# Side-chain recognition between a minibinder and an HD/PDEase domain-containing protein

The target was a bacterial HD/PDEase domain-containing protein.

Target sequence: MELEKKPAALSAKAEDAAAEKVRAEATVYRDAAHRFPDWKGVSAKQIELDRALLDRTEGRVHTLLSHLLVDRTLHHYLSYANVVSVRRLGYNDHGPVHARIVTYNALKILRLLYEGGIRPSLEMEEVGTYEDAQVAVALAAFLHDAGMGITREGHEQWALTLVDPFIQHYLKLVYAEGDPMRAVLRALVHECIVGHMGNVRIHSIEAGVVLVADGTDMTHGRSRIPQMINRDPMIGDIHRYSASAITRVHIGPGERKPVRIAAYMEHVTGLFQVEEVLMHKVKAAPIMQHLEICAYVGDDPPRFYLR

Starting minibinder: MSRVESFVPDALLAGMSPAELRRLRRFSARQVAWYAENGGTPSEKRVLAGLRDQIARIDALLRR

This is the structural model for those sequences.
């Protein structure tokens, strides 16, 4: 005797066909009543993040962001990547909101490093300035997950097939014809995107910033699509489950190092995001020695991973 | 202040690949070690017991 949950095990041919038709019609009707949100819609959170980014930037990076954040084609690439990530594969948000959180956090980490005396590689090597590094970091952070529309594994390399024309376009927007920064920053942005999963050794401060910033988007807000629209949200994605335990991530000056990243959580399961995602990326980043990493589980004193 | 126990539901475990299960097992073992060393309140002891039970559930799935 099998439950309704196992309809494939029932095998009265004509009866099963009639029952399946009734279930299919009920499913279609219910799906019509609880349809997925518009996949290309713009959320209030996206609007808030865009305002925050524009309010907190100036110069070339502000000019870049004022055009980048409203690019409709990129929005569709990122929104479709999010459909693939969440609806098809059951992973966390990899869409327009995630891109903005990573961009915001990357620019903040870059600034805190700089204020703490850690110069971006471009400036330290006398190729460019802090402002040039901001452009590279913002562009790379915003575009880094576009490849999720192609595949989960290796999306960091495949993203470049979609976004390299946009990288070139936006560098032309903020750098004059003949400016060597167009070539330099295109190459640096490629390093940042290729390396953002932490699976290859990267070398620049800028790429390290993007890599680490990507690891910081781990709160319960990361699963920004309601559970009821996932067909089976309880199967297959420990990342969504563990992220639901994290209430806040704070990035600020450290006590002994320029940057502290602190994750706050109500459940020990949130440590999965800290240990398996954030620390994995931190250990691959050339900025690891400049970071303090800690987690607060409930009201307990912080647990430090780097101090 | 409600510290939900660290148990991953059986439905999530059943949907995980062997590689994912081994990754979760390693994570769980690290937390067991930490809580055995540092935990002591009744709440922390319940978390530790739940983590040990989770490891046993993972081990049963990996034997399949």
């Amino acid at each position: 005797m099998e439950l309704e949950k196992k309809p494939a095990a029932l095998s009265a041919k004509a009866e099963d066909a009639a029952a399946e038709k009734v279930r299919a019609e009920a499913t279609v009707y219910r799906d019509a009543a609880h349809r997925f949100p518009d996949w290309k819609g713009v959320s209030a959170k996206q609007i808030e993040l865009d305002r925050a980014l524009l309010d907190r930037t100036e110069g070339r990076v502000h000019t870049l962001l004022s055009h980048l954040l409203v690019d409709r084609t990129l929005h569709h690439y990122l929104s479709y990547a999010n459909v693939v990530s969440v609806r098809r594969l059951g992973y966390n948000d990899h869409g327009p909101v995630h891109a903005r959180i990573v961009t915001y956090n990357a620019l903040k980490i870059l600034r805190l490093l700089y204020e703490g005396g850690i110069r971006p590689s471009l400036e330290m090597e006398e190729v460019g300035t802090y402002e040039d590094a901001q452009v590279a970091v913002a562009l790379a952070a915003f575009l880094h997950d576009a490849g999720m529309g192609i595949t989960r594994e290796g999306h960091e390399q495949w993203a470049l097939t979609l976004v390299d024309p946009f990288i070139q376009h936006y560098l032309k927007l903020v750098y004059a014809e003949g400016d060597p920064m167009r070539a330099v920053l295109r190459a640096l942005v490629h390093e940042c995107i290729v390396g953002h999963m932490g699976n290859v050794r990267i070398h620049s401060i800028e790429a390290g910033v993007v890599l680490v910033a990507d690891g910081t988007d781990m709160t319960h807000g990361r699963s920004r699509i309601p559970q009821m629209i996932n067909r089976d949200p309880m199967i297959g994605d420990i990342h969504r489950y563990s992220a639901s335990a994290i209430t806040r991530v704070h990035i600020g000056p450290g006590e002994r190092k320029p940057v502290r990243i602190a994750a706050y959580m109500e459940h020990v399961t949130g440590l999965f995001q800290v240990e398996e995602v954030l620390m994995h990326k931190v250990k691959a980043a050339p900025i690891m020695q400049h970071l303090e990493i800690c987690a607060y589980v409930g009201d307990d004193p912080p647990r430090f991973y780097l101090r | 202040m409600s510290r939900v126990e660290s148990f991953v539901p059986d439905a999530l475990l059943a949907g995980m690949s062997p590689a994912e299960l081994r990754r979760l097992r390693r994570f769980s073992a690290r937390q067991v070690a930490w809580y055995a060393e540092n935990g002591g309140t009744p709440s922390e002891k319940r978390v530790l017991a739940g983590l040990r039970d989770q490891i046993a559930r993972i081990d049963a799935l990996l034997r399949r």

Every structure and every change in binding described here was predicted by computation, and none was measured.

## Binder helices 1 and 2

In terms of predicted binding, F27I was a large step backward from the starting design. Binder Phe27, in helix 2, had rested against Leu271, Phe272 and Glu275 on a target helix. With isoleucine there, the binder could not be placed reliably. A shorter, β-branched side chain probably could not cover the surface that the flat ring had covered. The starting design remained the parent sequence, the best so far and the basis for the next substitution.

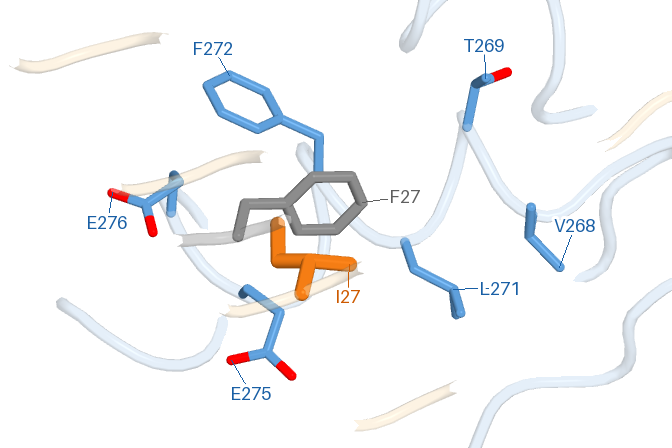
F27I is shown with the old side chain in gray, the new one in orange, and target residues including Leu271, Phe272 and Glu275 in blue. The close-ups each come from a single predicted structure, whose polar contacts are dashed; the description keeps to bonds found in a majority of the models.

With F27M, the binder was predicted to underperform the parent sequence. Methionine reached the same target residues as phenylalanine, and binder Gln31 gained contact with target Leu271. However, binder Arg23 lost its packing against target Phe272 and its hydrogen bond to the backbone of target Glu276. A flexible hydrophobic chain seemed an incomplete replacement for the rigid ring, and Phe27 was kept.

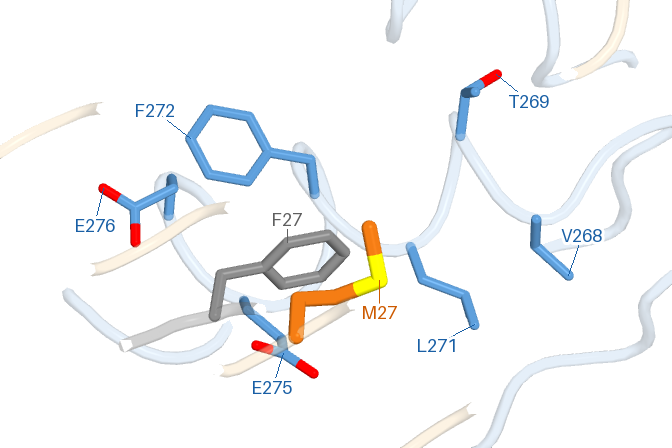
F27M is shown beside target Leu271, Phe272 and Glu275.

The modelled grip of the G15L design neither tightened nor loosened. Binder position 15, in helix 1, made no consistent contact with the target as either glycine or leucine. The binder nevertheless shifted: its Phe7 met target Val268, its Thr41 and Glu44 engaged target Asp300, and its Arg23 lost the hydrogen bond to the target backbone. These changes may have offset one another. The substitution was not retained.

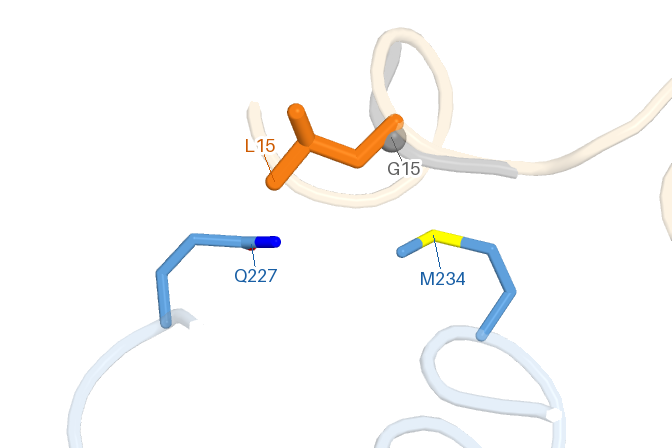
G15L is shown with target Gln227 and Met234, the old binder superimposed on the new pose.

For predicted binding, R23Y+F27K was a major setback relative to the parent sequence. In binder helix 2, Arg23 had formed a salt bridge with target Glu276 and, like Phe27, had leaned on target Phe272. The new design had no dependable docked position and was dropped. Lysine might seem suited to the nearby target glutamates, but the pair removed both an existing salt bridge and a ring that had already proved sensitive. Their separate costs were unknown.

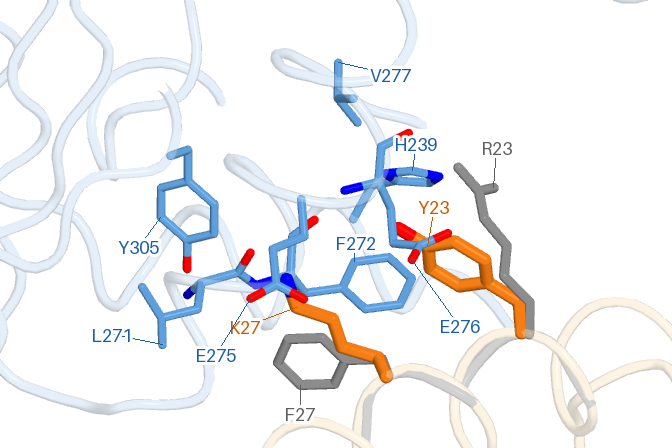
R23Y+F27K is overlaid on the earlier pose, near target Phe272, Glu275 and Glu276.

## Binder helix 3 and the N-terminal loop

When V47H was assessed, the binder outperformed the parent sequence in the prediction. Binder Val47, in helix 3, had touched only target Val268. Histidine kept that contact, reached target Val297 on a strand and formed a hydrogen bond to target Asp300 in a loop. Binder Ser43 also hydrogen-bonded to that aspartate, Glu44 lay against it and Thr41 met target Pro301, although binder Arg23 gave up some contact with target Glu276. A ring able both to pack and to hydrogen-bond plausibly suited this border between nonpolar and acidic surface. V47H was carried forward.

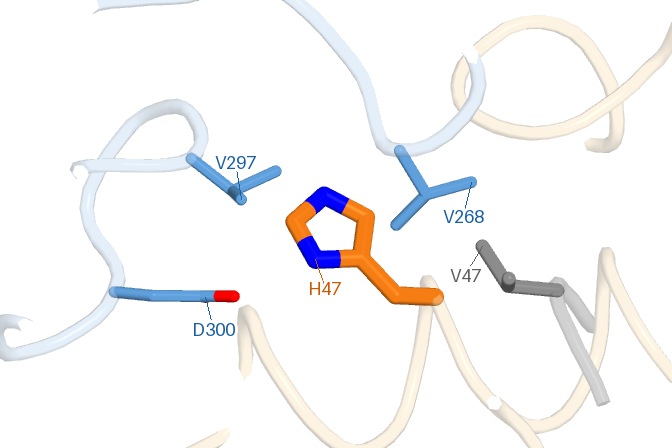
V47H is shown with target Val268, Val297 and Asp300.

The predicted grip of the P9Y design loosened. Pro9, in the binder's N-terminal loop, had sat against target Tyr241, whereas tyrosine only grazed it. The binder moved, and its Val8 lost contact with the same target ring. Proline both fits well against aromatic rings and restricts the backbone, and either property may have been missed. Pro9 stayed.

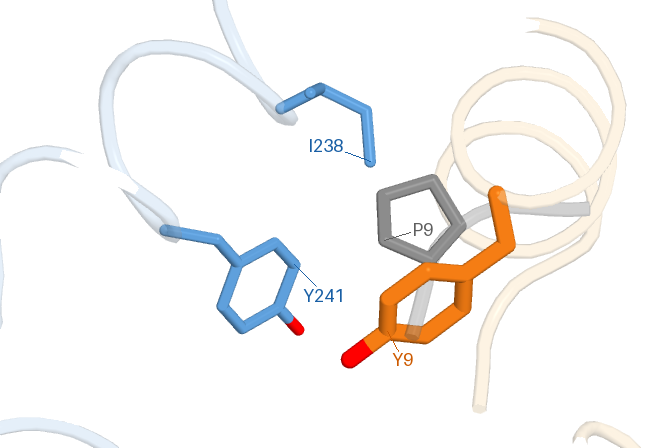
P9Y is shown near target Ile238 and Tyr241.

In computed binding, V8A+L51K fell far behind the parent sequence. Binder Val8 in the loop had contacted target Tyr241, and binder Leu51 in helix 3 had contacted target Val268. No trustworthy arrangement of the complex emerged after the substitutions. Alanine offered less nonpolar surface and lysine brought a charge to a hydrophobic contact, so either could have contributed. Neither was kept.

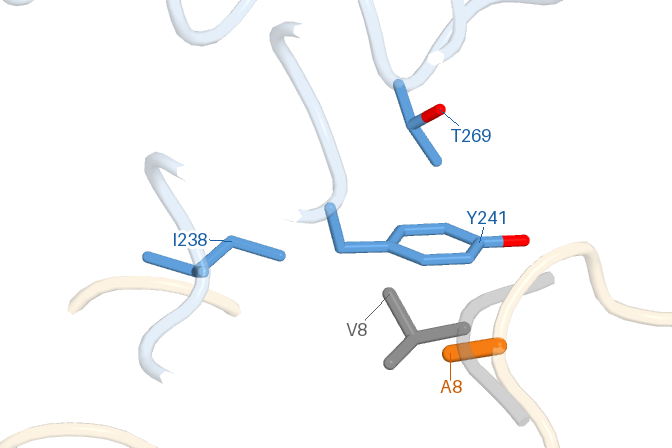
V8A is overlaid on the earlier pose, with target Ile238, Tyr241 and Thr269.

The binder carrying P9S+F27Y was predicted to underperform the parent sequence by a wide margin. Its placement became uncertain, leaving no reliable counterpart to the contacts of binder Pro9 with target Tyr241 or of binder Phe27 with target Leu271, Phe272 and Glu275. Serine may have slackened the loop, and the tyrosine hydroxyl may have been costly to bury. The pair was discarded without showing whether tyrosine alone could be tolerated.

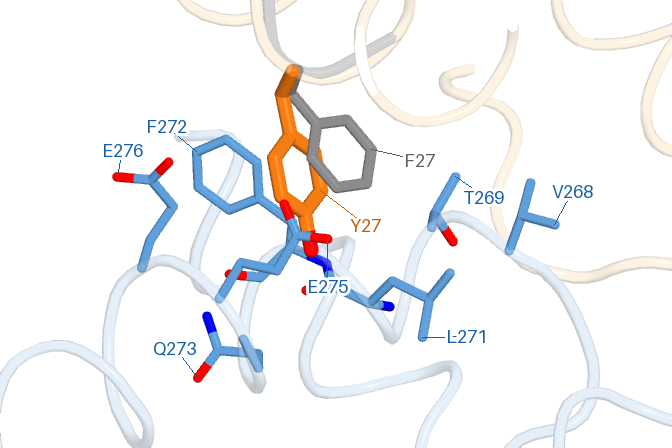
F27Y is overlaid on the earlier pose, among target Leu271, Phe272 and Glu275.

With P9I, the modelled grip loosened sharply. Isoleucine still lay against target Tyr241, as proline had, though the binder's position changed. The contacts alone did not explain so large a loss. Together with P9Y, the result suggested that the loop depended on proline's shape or backbone constraint more than on hydrophobicity. The parent sequence was unchanged.

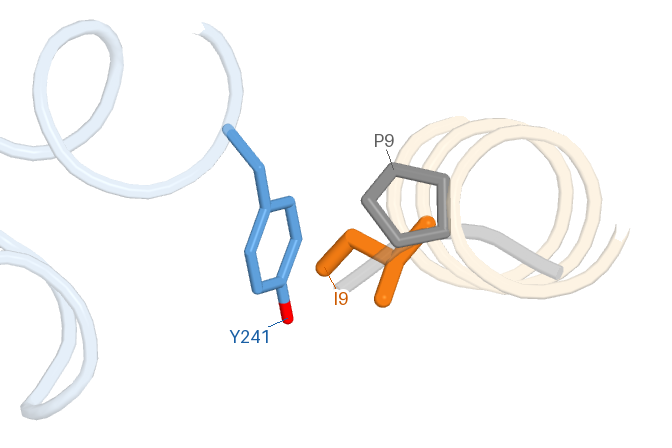
P9I is shown beside target Tyr241, the old binder superimposed on the new pose.

In terms of predicted binding, L51F was an improvement over the parent sequence. Leucine and phenylalanine at this helix 3 position both packed against target Val268. Meanwhile, binder Tyr35 lost contact with that valine, and binder His47 with target Val297, so no new partner accounted for the gain. The broader ring may simply have covered the valine more effectively. L51F joined V47H in the parent sequence.

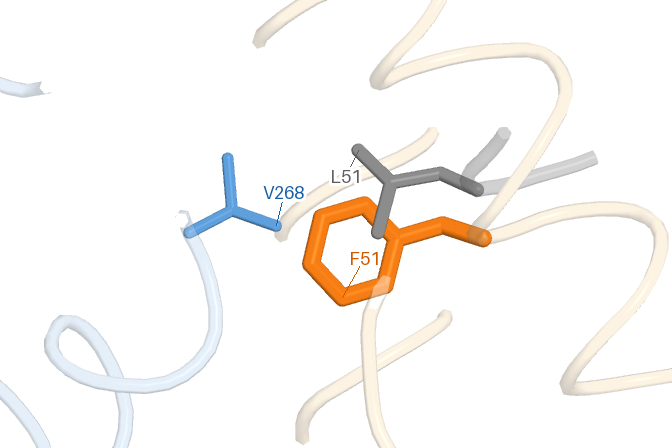
L51F is shown with target Val268.

On assessment, S6Q+F7V gave a binder expected to outperform the parent sequence. In the binder's loop, Ser6 had brushed target Val268 and Thr269, and glutamine made similarly faint contact with target His267. Binder Phe7 had used its backbone to hydrogen-bond to target Tyr241, whereas valine settled against target Val268. Elsewhere, binder Tyr35 came to rest on target Val268 and Leu271, and binder Arg23 gained a hydrogen bond to target His239. Fuller nonpolar packing around the target valine was a plausible cause, although neither substitution was tested alone. Both were carried forward.

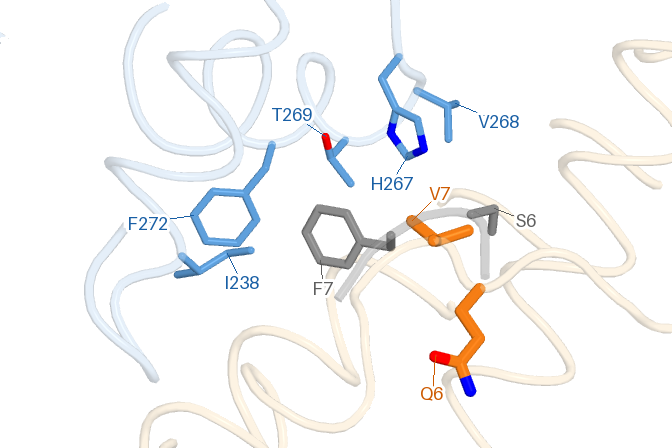
S6Q+F7V is shown near target His267, Val268 and Thr269.

## The target surfaces around Ile238 and Asp300

The computed grip of the V8R+L24V design loosened greatly. Binder Val8 by then only skimmed target Ile238, Tyr241 and Thr269, and arginine found no lasting partner. In binder helix 2, Leu24 had spanned target Ile238 and Phe272, but the shorter valine reached only the isoleucine. The binder shifted, and its Leu12, Met16 and Arg23 lost their respective contacts with target Ile235, Ile238 and His239. The shortened side chain, the added charge or both may have unsettled this largely nonpolar patch. The design was set aside.

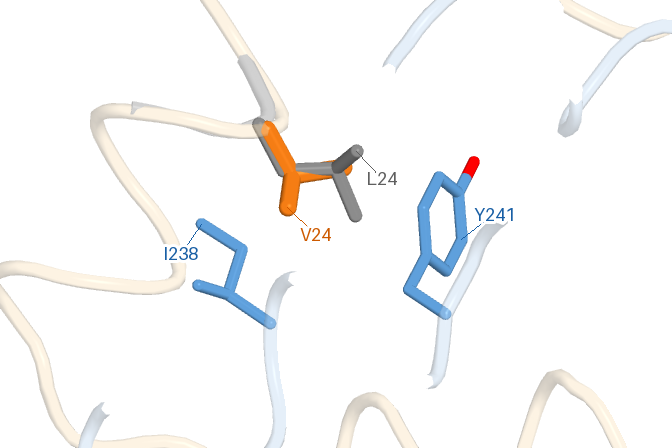
L24V is shown with target Ile238 and Tyr241, the old binder superimposed on the new pose.

For predicted binding, L12V+E44Q was neither a gain nor a loss. In binder helix 1, valine lost the contact Leu12 had made with target Ile235, but kept the packing against target Tyr241 and the main-chain hydrogen bond with target Gly236. In binder helix 3, Glu44 had placed a negative charge near target Asp300, and neutral glutamine lay against that residue instead. The preserved contacts may have been sufficient at position 12. Neither substitution was adopted.

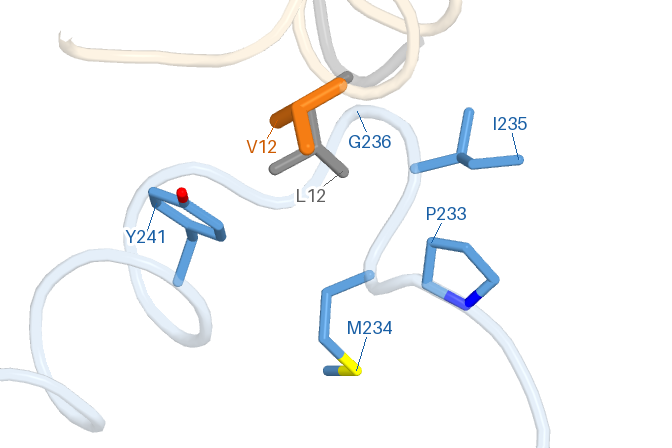
L12V is shown beside target Ile235, Gly236 and Tyr241.

With L12M+E20D, the binder was predicted to perform like the parent sequence. Binder Met12 stretched along the target from Ile235 to Ile238 and still met Tyr241, but lacked leucine's main-chain hydrogen bond to target Gly236. In binder helix 2, Glu20 had scarcely reached that glycine, and the shorter aspartate made no persistent contact. Wider packing may have balanced the missing bond. The parent sequence stood.

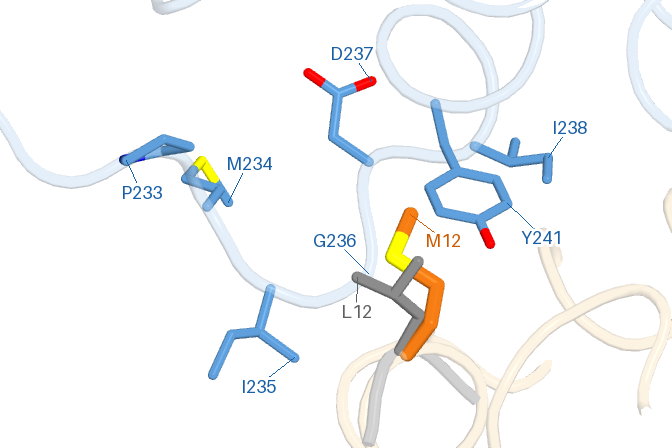
L12M is shown along target Ile235, Gly236, Asp237, Ile238 and Tyr241.

The modelled grip of the V8F design was neither firmer nor weaker. Phenylalanine in the binder's loop turned valine's glancing contacts with target Ile238, Tyr241 and Thr269 into proper packing. However, binder Met16, Arg23 and Tyr35 lost their respective contacts with target Ile238, His239 and Val268. The local gain was apparently paid for elsewhere, and Val8 remained.

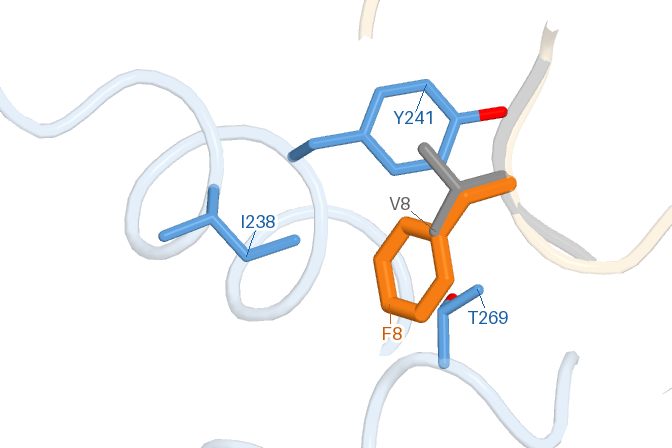
V8F is shown with target Ile238, Tyr241 and Thr269.

In terms of computed binding, E44Q alone was level with the parent sequence. Glutamine again replaced the like-charge approach to target Asp300 with a packing contact. Binder His47 regained target Val297, while binder Thr41 lost target Pro301. Any repulsion from the glutamate therefore seemed to cost little, perhaps because water could screen it. The substitution was not carried forward.

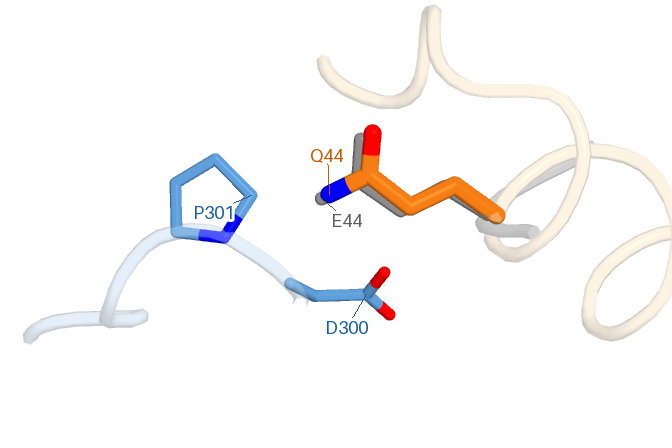
E44Q is shown next to target Asp300 and Pro301.

Assessed with E20T, the binder was expected to perform much as the parent sequence did. Binder Glu20 had only brushed target Gly236, and threonine made equally light contact with target Gly236 and Ile238. Binder Arg23 lost its hydrogen bond to target His239 without evident penalty. Position 20 appeared to be peripheral, and glutamate was kept.

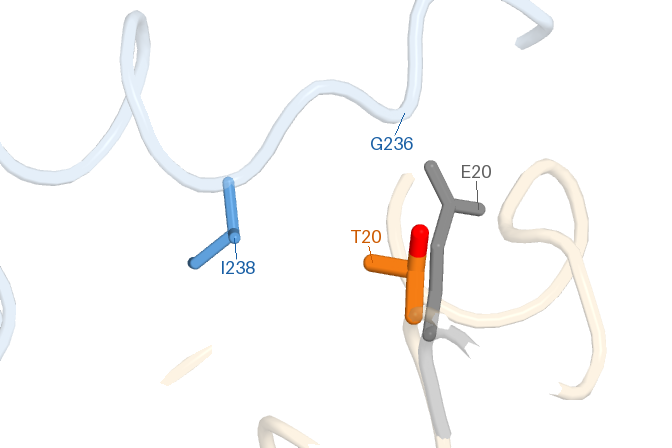
E20T is shown near target Gly236 and Ile238.

## The interface as a whole

The best design overall carried S6Q+F7V+V47H+L51F. It had a confidently modelled interface and was predicted to bind far better than the starting design.

Final sequence: MSRVEQVVPDALLAGMSPAELRRLRRFSARQVAWYAENGGTPSEKRHLAGFRDQIARIDALLRR

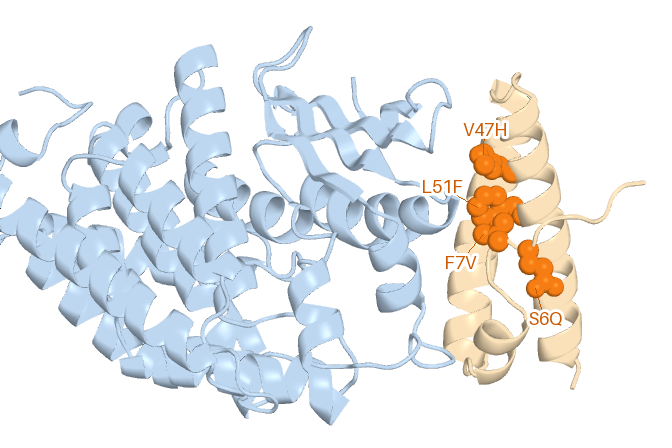
The whole final complex is shown with the target in pale blue, the binder in pale orange, and the side chains changed by S6Q+F7V+V47H+L51F as orange spheres.

The predictions favored nonpolar cover for the target helix bearing Val268, Leu271 and Phe272. Phenylalanine served best among the residues tried at binder position 27, and it surpassed leucine at position 51. Binder Val7, introduced together with Gln6, joined Tyr35, His47 and Phe51 around target Val268. Binder Leu24 spanned target Phe272 and Ile238, and proline was preferred at binder position 9, against target Tyr241.

Polar side chains bordered this core in the favored models. Binder Arg23 and Arg30 formed salt bridges with the target's Glu275 and Glu276 pair, and binder Gln31 hydrogen-bonded to target Glu275 and Arg303, although none of these binder positions was varied alone. At binder position 47, histidine was preferred to valine, probably because it combined packing with a hydrogen bond to target Asp300.

The substitutions tried at binder positions 12, 15, 20 and 44 made little predicted difference, as did a ring at position 8. The predictions argued against aliphatic replacements for binder Phe27, against giving up Pro9 and, on the evidence of paired substitutions only, against shortening hydrophobic side chains or introducing charge at binder positions 8, 24, 27 and 51.